Target, a DUF493 domain-containing protein from a Planctomycetota bacterium: MPALVEPLDGRPDIEYPCRWRYRVIGRDGLTLRAVVATLLGDREYTVADGNTSRSGKYRSIDLNVLVPDEDTRLSIFYQLSWHEDVAFVL

Starting design, a 66-residue minibinder: SSEEEEEEEMQELVDFIIEEPTSEMSLEELIEQLKEALEKQGKKNPAYKKVFEKVKELYKEQQEQQ

Computed backbone of the complex, before any changes:
Amino acid sequence: MPALVEPLDGRPDIEYPCRWRYRVIGRDGLTLRAVVATLLGDREYTVADGNTSRSGKYRSIDLNVLVPDEDTRLSIFYQLSWHEDVAFVL
Amino acid sequence: SSEEEEEEEMQELVDFIIEEPTSEMSLEELIEQLKEALEKQGKKNPAYKKVFEKVKELYKEQQEQQ
């Protein structure tokens, strides 16, 4: 099978629906939780506190979202990563 | 200078991301997730490339020690 047919977007090995973990990093935990709540609304998700960086400048939260398809998984990634209060999403 | 402060903040962010444990994900799985993130956001946020390069370095070291 030539690698040339592999799609540049998406990961075909993921089966949906699934629970997807996002690690969201920013400077303020209450702000991060507010961003997540506004973005996700009534979707099924959980949030857990993560860690704080050595100087205290950064902190993480772990977000687990039930996503129905790849478009939703990627849309959430984009909306989180583009938010001005979010420094990084993994 | 402001450039030095920005680089220091960027390095602290990168270090935080790398040092934060994720026992549920192998380095190989992390590399695949970072490839997707880098493709989608790498031009907007330089942290993605820095993290990806560091994780690849760690993966190579792991393979050499096994």

The site on the target combined beta strands, adjoining loops and a helix. The strands presented hydrophobic Ile25, Ala87, Phe88 and Leu90, and the helix added aromatic Phe77, Tyr78 and Trp82. One loop carried Tyr58, and the site was rich in basic residues, including Arg21, Arg23, Arg27, Lys57 and Arg73.

The binder's first helix lay against the strands and the Tyr58 loop, its second faced the target's helix and Leu90, and its third covered target Phe88. Each trial made one or more swaps in the current lead, the best design up to that point. All structures and outcomes here are computed predictions, and none has been checked by experiment.

## Trial 1: Leu13 to Gly

Swapping binder Leu13 to Gly was a large loss for predicted binding. From the first helix, the leucine had rested against target Tyr58 and Ala87; with glycine, the binder could not be placed reliably. Glycine removes the hydrophobic side chain and tends to destabilize helices, and either effect may have contributed. The starting design remained the current lead.

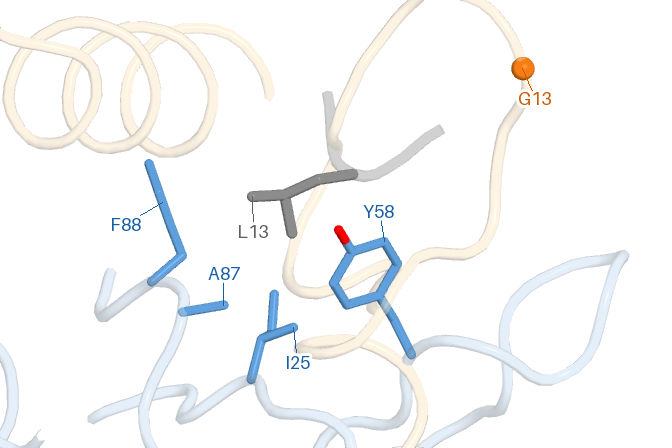
Leu13 to Gly laid onto the earlier pose, with the old residue gray, the new one orange, and target Ile25, Tyr58, Ala87 and Phe88 blue. The close-ups each come from a single predicted structure, whose polar contacts are dashed; the discussion ignores those that don't recur across predictions.

## Trial 2: Tyr48 to Leu

With binder Tyr48 swapped to Leu, the complex was predicted to be much looser than with the current lead. This third-helix tyrosine had touched target Phe77 and Phe88 and hydrogen-bonded to the backbone of target Val89. Leucine kept only the Phe88 contact, probably because it is shorter and has no hydroxyl. The swap was discarded.

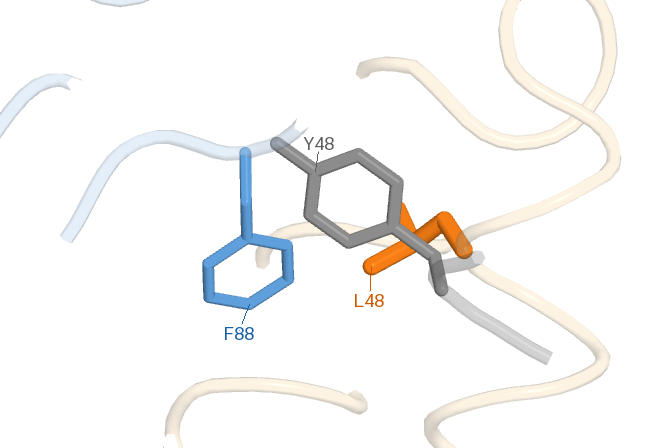
Tyr48 to Leu beside target Phe88, with the old binder laid onto the new pose.

## Trial 3: Ala47 to Gln

Against the target, the Ala47 to Gln variant was predicted to perform far worse than the current lead. In the third helix, alanine's nonpolar contact with target Phe88 gave way to a hydrogen bond to the backbone of target Ala87, while hydrogen bonds to target Arg23 and Leu90 disappeared elsewhere. Accommodating the longer, polar side chain may have disturbed the wider fit. Ala47 stayed.

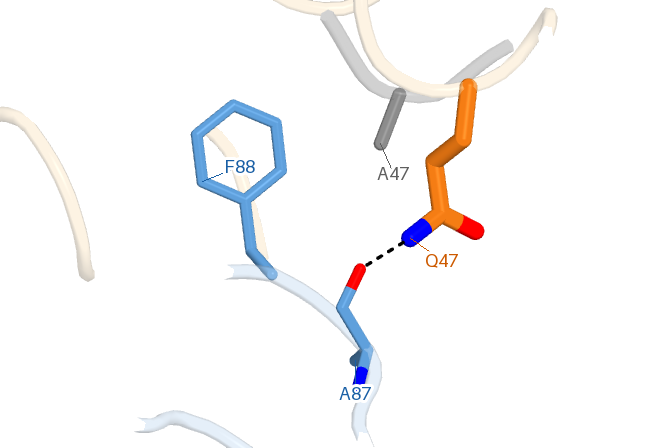
Ala47 to Gln near target Ala87 and Phe88, with the old binder laid onto the new pose.

## Trial 4: Glu36 to Asp

Basically, swapping binder Glu36 to Asp pushed predicted binding downward. From the second helix, glutamate had formed a salt bridge with target Arg73 and touched target Arg11 and Leu74, despite lying near the target's like-charged Glu70. Aspartate hydrogen-bonded to target Tyr78 instead. The charge was unchanged, so the shorter reach was the likely problem, and the swap was dropped.

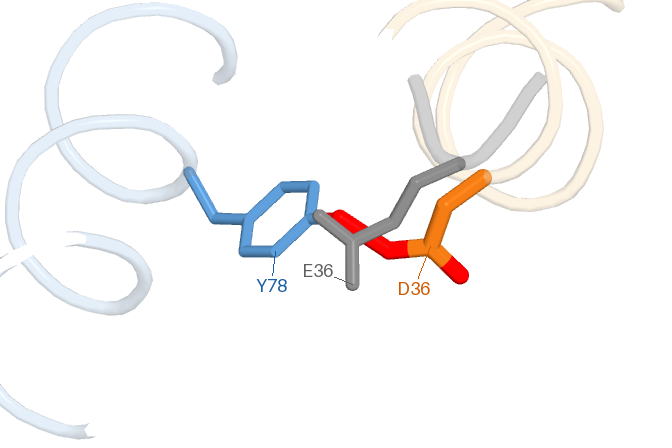
Glu36 to Asp beside target Tyr78, with the old binder laid onto the new pose.

## Trial 5: Pro21 to Ala

Think of binder Pro21 to Ala as a swap that was neutral for modelled binding. This first-helix position gave up a backbone hydrogen bond to target Arg23 and met target Leu90 instead. The pose shifted, and Arg23 found new partners in the backbone of binder Glu20 and the side chain of binder Glu24, perhaps offsetting the losses. The current lead was unchanged.

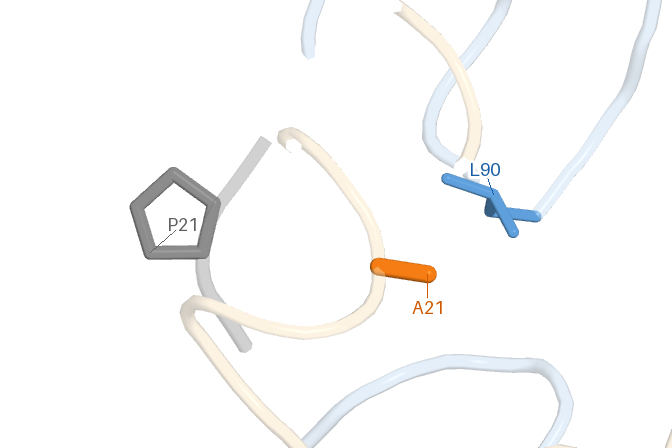
Pro21 to Ala beside target Leu90, with the old binder laid onto the new pose.

## Trial 6: Met25 to Glu

Swapping binder Met25 to Glu was computed to be binding-neutral. The loop methionine had only grazed target Arg21, and glutamate found no lasting partner. Simply adding an acid in the neighbourhood of an arginine seemed to achieve little, and Met25 was retained.

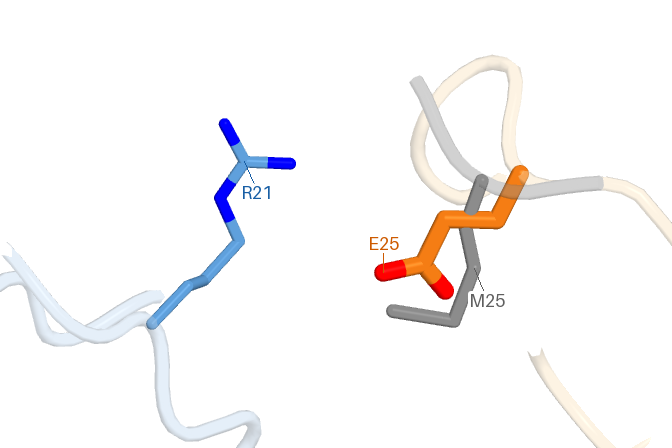
Met25 to Glu, shown with target Arg21.

## Trial 7: Glu9 to Asp

With binder Glu9 swapped to Asp, the complex was expected to be about as tight as before. Both acids, in the first helix, formed salt bridges with target Arg27 and Lys57 and a backbone hydrogen bond to target Tyr58. Unlike binder position 36, this one apparently sat close enough for either length. The current lead kept Glu9.

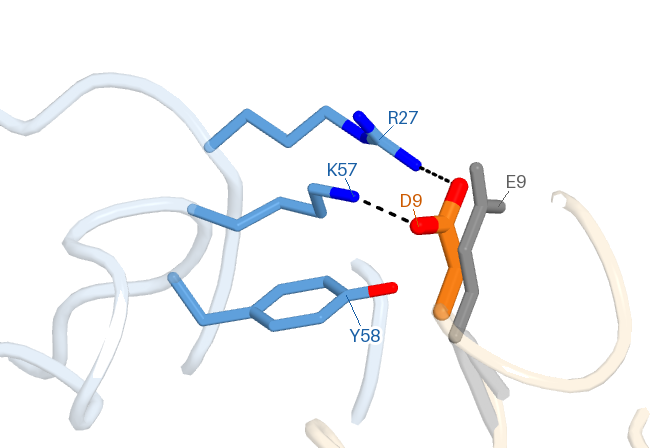
Glu9 to Asp, shown with target Arg27, Lys57 and Tyr58.

## Trial 8: Ala37 to Glu

The Ala37 to Glu variant performed far worse than the current lead in the predictions. This second-helix position still touched target Phe77, but the binder lost contacts with target Arg23 and Leu90 elsewhere. A larger, charged group probably fitted poorly against the aromatic surface, where shedding its water would be costly. The swap was rejected.

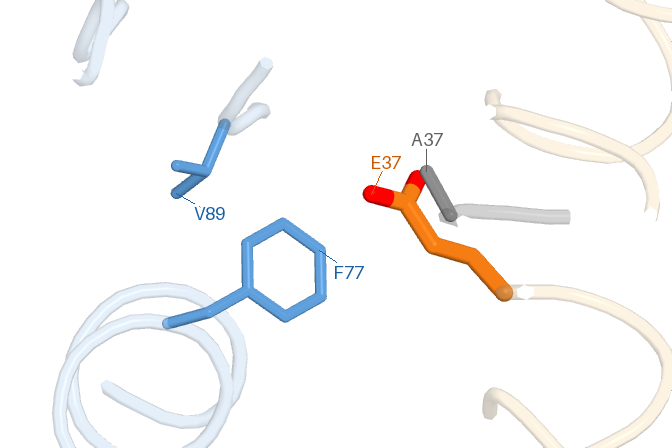
Ala37 to Glu, shown with target Phe77 and Val89.

## Trial 9: Glu32 to Pro

Swapping binder Glu32 to Pro basically moved predicted binding nowhere. The second-helix glutamate had only brushed target Arg11, and proline made no persistent contact. Proline often disrupts helices, but no clear penalty appeared here. The swap was not carried forward.

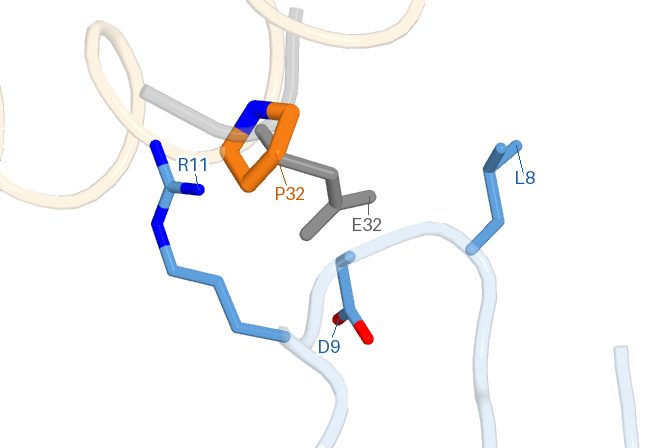
Glu32 to Pro, shown with target Leu8, Asp9 and Arg11.

## Trial 10: Ile17 to Asn

Binder Ile17 to Asn amounted to a severe downgrade in predicted binding. Isoleucine had seated the first helix against target Ile25 and Phe88, whereas the variant had no dependable docking position. A polar amide was presumably a poor match for these two hydrophobic side chains. Ile17 stayed.

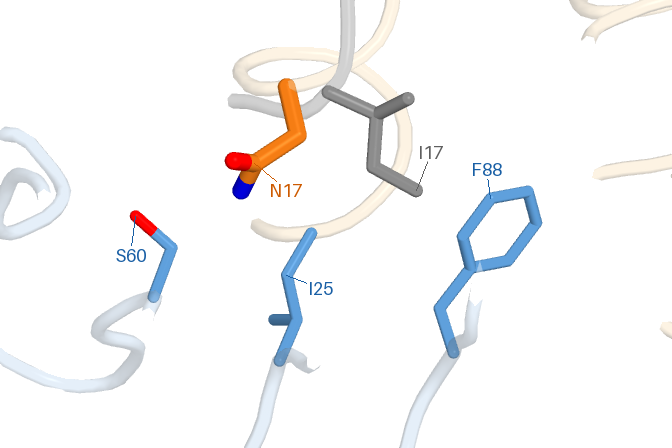
Ile17 to Asn laid onto the earlier pose, with target Ile25, Ser60 and Phe88.

## Trial 11: Glu36 to Ala

Swapping binder Glu36 to Ala was a loss for computed binding. Alanine only skimmed target Tyr78, giving up the salt bridge to target Arg73 and the contacts with target Arg11 and Leu74. Together with the aspartate result, this suggested that glutamate's contacts outweighed any repulsion from target Glu70. The current lead stood.

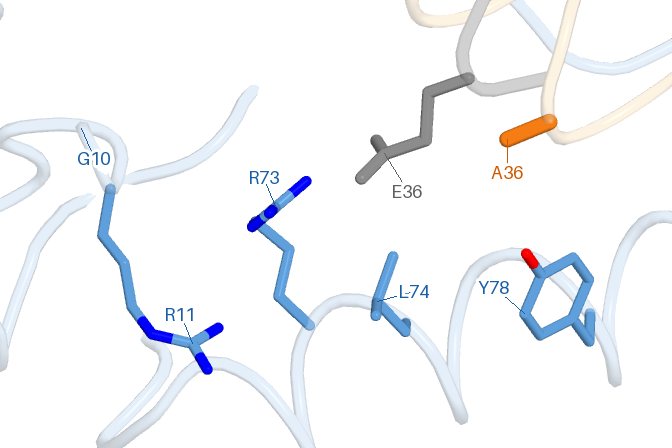
Glu36 to Ala, shown with target Gly10, Arg11, Arg73, Leu74 and Tyr78.

## Trial 12: Ala47 to Val

With binder Ala47 swapped to Val, the modelled complex was about as tight as with the current lead. Valine preserved the contact with target Phe88, which glutamine had lost, so the position seemed to tolerate modest, nonpolar growth. With no gain, Ala47 remained.

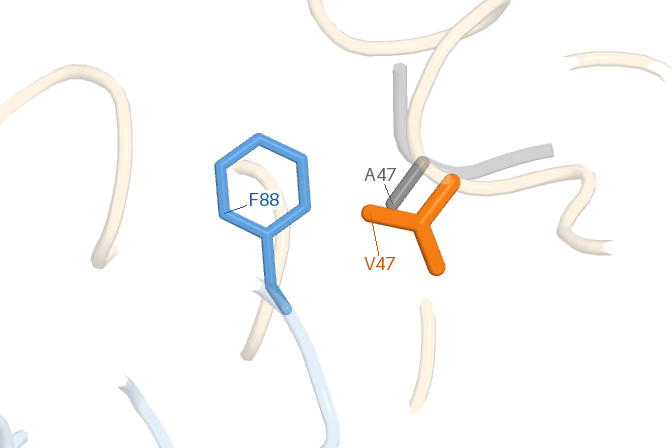
Ala47 to Val, shown with target Phe88.

## Trial 13: Glu24 to Asp

Against the target, the Glu24 to Asp variant was predicted to perform better than the current lead. At the end of the first helix, glutamate had lacked a stable partner, whereas aspartate formed a salt bridge with target Arg21. The shorter, less flexible side chain may have held its charge in a more useful place. This variant became the current lead.

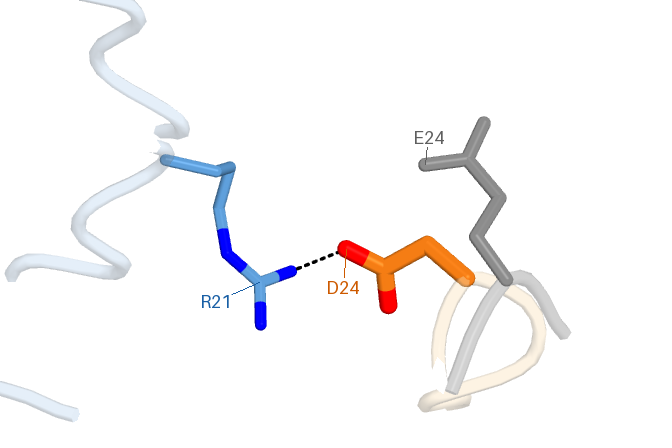
Glu24 to Asp, shown with target Arg21.

## Trial 14: Glu32 to Ala

Swapping binder Glu32 to Ala pushed modelled binding downward. A faint contact with target Arg11 vanished, and binder Glu36 no longer touched target Leu74. Yet proline had removed the same Arg11 contact harmlessly in the earlier lead, so the contacts did not clearly explain this result. The swap was dropped.

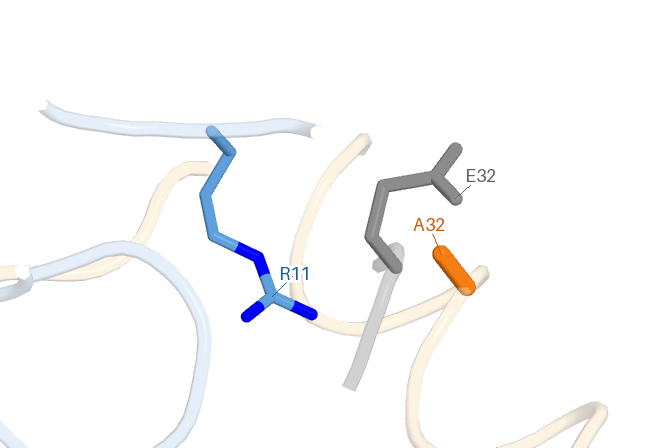
Glu32 to Ala, shown with target Arg11.

## Trial 15: Positions 25, 36, 40 and 48

Think of binder Met25 to Ser, Glu36 to Leu, Lys40 to Asp and Tyr48 to Phe as a combination that sharply downgraded predicted binding. Ser25 lost a glancing contact with target Arg21, and Leu36 lost the salt bridge to target Arg73. In the second helix, Lys40 had lain against target Phe77 and Tyr78, but Asp40 scarcely reached target Tyr78 and Trp82. Phe48 kept target Phe88, but lost target Phe77 and, lacking a hydroxyl, the bond to target Val89.

No single swap could be blamed, although positions 36 and 48 had each been sensitive alone. None was kept.

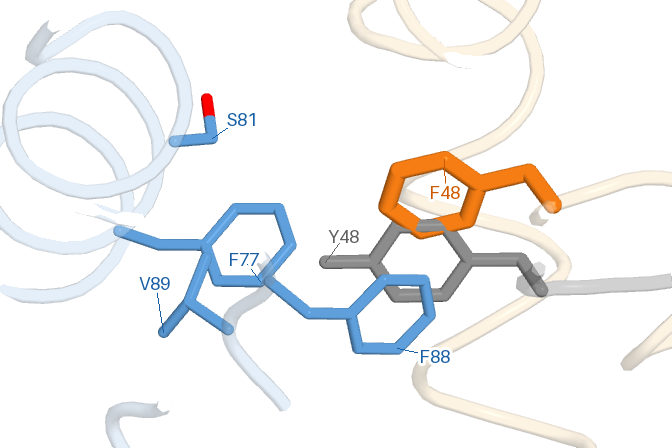
Tyr48 to Phe, shown with target Phe77, Ser81, Phe88 and Val89.

## Trial 16: Pro21 to Asn

Swapping binder Pro21 to Asn was a gain for predicted binding. Asparagine only lightly touched target Arg21, Arg23 and Leu90, but its neighbours rearranged. The backbone hydrogen bond to target Arg23 passed from binder position 21 to Glu20, and the salt bridge passed from binder Glu20 to Asp24. Glu20 also settled against target Ser60.

The benefit was probably indirect. Alanine had produced a similar rearrangement without a gain, so the difference may have lain in asparagine itself or in the presence of Asp24. The variant became the current lead.

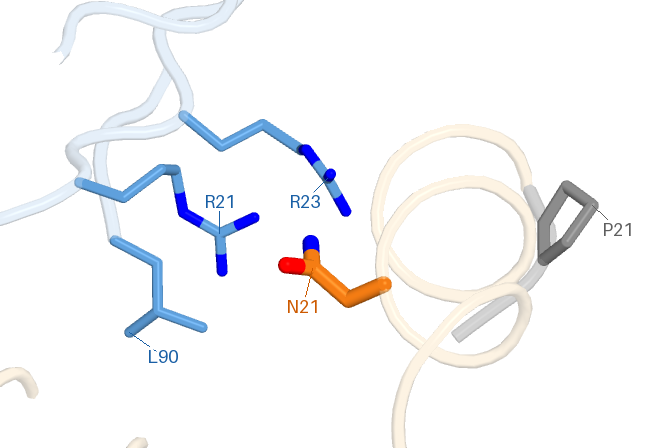
Pro21 to Asn near target Arg21, Arg23 and Leu90, with the old binder laid onto the new pose.

## Trial 17: Positions 13, 17, 34 and 48

With binder Leu13 to Val, Ile17 to Val, Leu34 to Phe and Tyr48 to Arg, the complex was predicted to be far looser than with the current lead. Val13 retained target Tyr58 but lost Ala87, while Val17 still met target Ile25 and Phe88. In the second helix, Phe34 kept target Leu90 and added Phe88. Arg48 preserved the target Phe88 contact and Val89 hydrogen bond, but lost Phe77.

Smaller hydrophobic side chains and a charge at position 48 were plausible causes, but their effects could not be separated. The set was discarded.

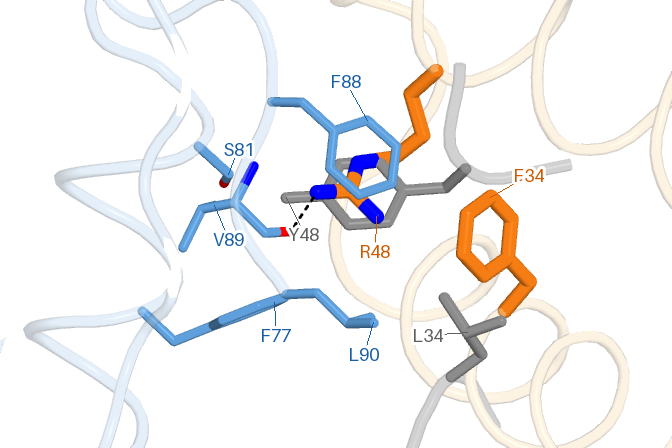
Tyr48 to Arg and Leu34 to Phe, shown with target Phe77, Ser81, Phe88, Val89 and Leu90.

## Trial 18: Positions 23, 28, 40 and 44

The binder carrying Ser23 to Lys, Glu28 to Leu, Lys40 to Ile and Lys44 to Arg was predicted to perform better than the current lead. Lys40 had by then touched only target Tyr78, whereas Ile40 covered both Phe77 and Tyr78. At the end of the second helix, Arg44 kept the contact with target Trp82 and added a hydrogen bond to the backbone of target Ser81. First-helix position 23 merely grazed target Asn51 in place of Arg23, and second-helix position 28 had no lasting contact before or after.

The contacts pointed to Ile40 and Arg44, though no swap was tested alone. All four were carried forward.

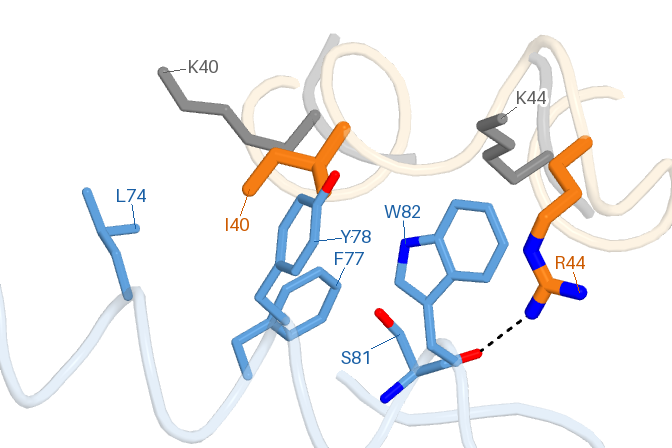
Lys40 to Ile and Lys44 to Arg, shown with target Leu74, Phe77, Tyr78, Ser81 and Trp82.

## The resulting design

The best design carried Asn21, Lys23, Asp24, Leu28, Ile40 and Arg44. It was predicted to bind far better than the start, and its interface was modelled with confidence.

Its sequence: SSEEEEEEEMQELVDFIIEENTKDMSLLELIEQLKEALEIQGKRNPAYKKVFEKVKELYKEQQEQQ

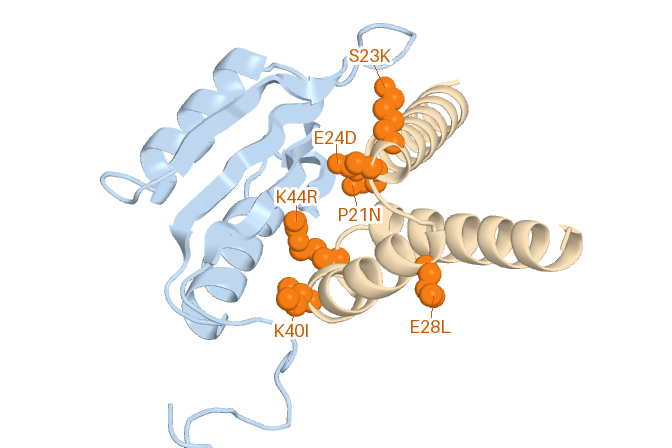
The final complex, with the target pale blue, the binder pale orange and the side chains that differ from the start as orange spheres.

## What this target wants

The predictions favored a hydrophobic centre, with binder Leu13 against target Tyr58 and Ala87, and binder Ile17 against target Ile25 and Phe88. At binder position 48, only tyrosine among the residues tried reached target Phe77, Phe88 and the Val89 backbone together. Alanine suited binder position 37, and alanine or valine suited 47. Binder Phe16 and Glu20 also lay broadly against the region around target Asn51 and Ser60, but were never varied.

Around that centre, the predictions favored acids matched in length to the target's basic residues: Glu or Asp at binder position 9 for Arg27 and Lys57, Asp at 24 for Arg21 and Arg23, and Glu at 36 for Arg73. Binder Asn21 helped alongside Asp24. Binder Ile40 and Arg44, facing the target's aromatic helix, were favored as part of a group.

The changes to avoid, as modelled, were stripping the side chain from binder position 13, making 17 polar, putting long polar or charged residues at 37 or 47, shortening Glu36, replacing Tyr48 and, for unclear reasons, placing alanine at 32.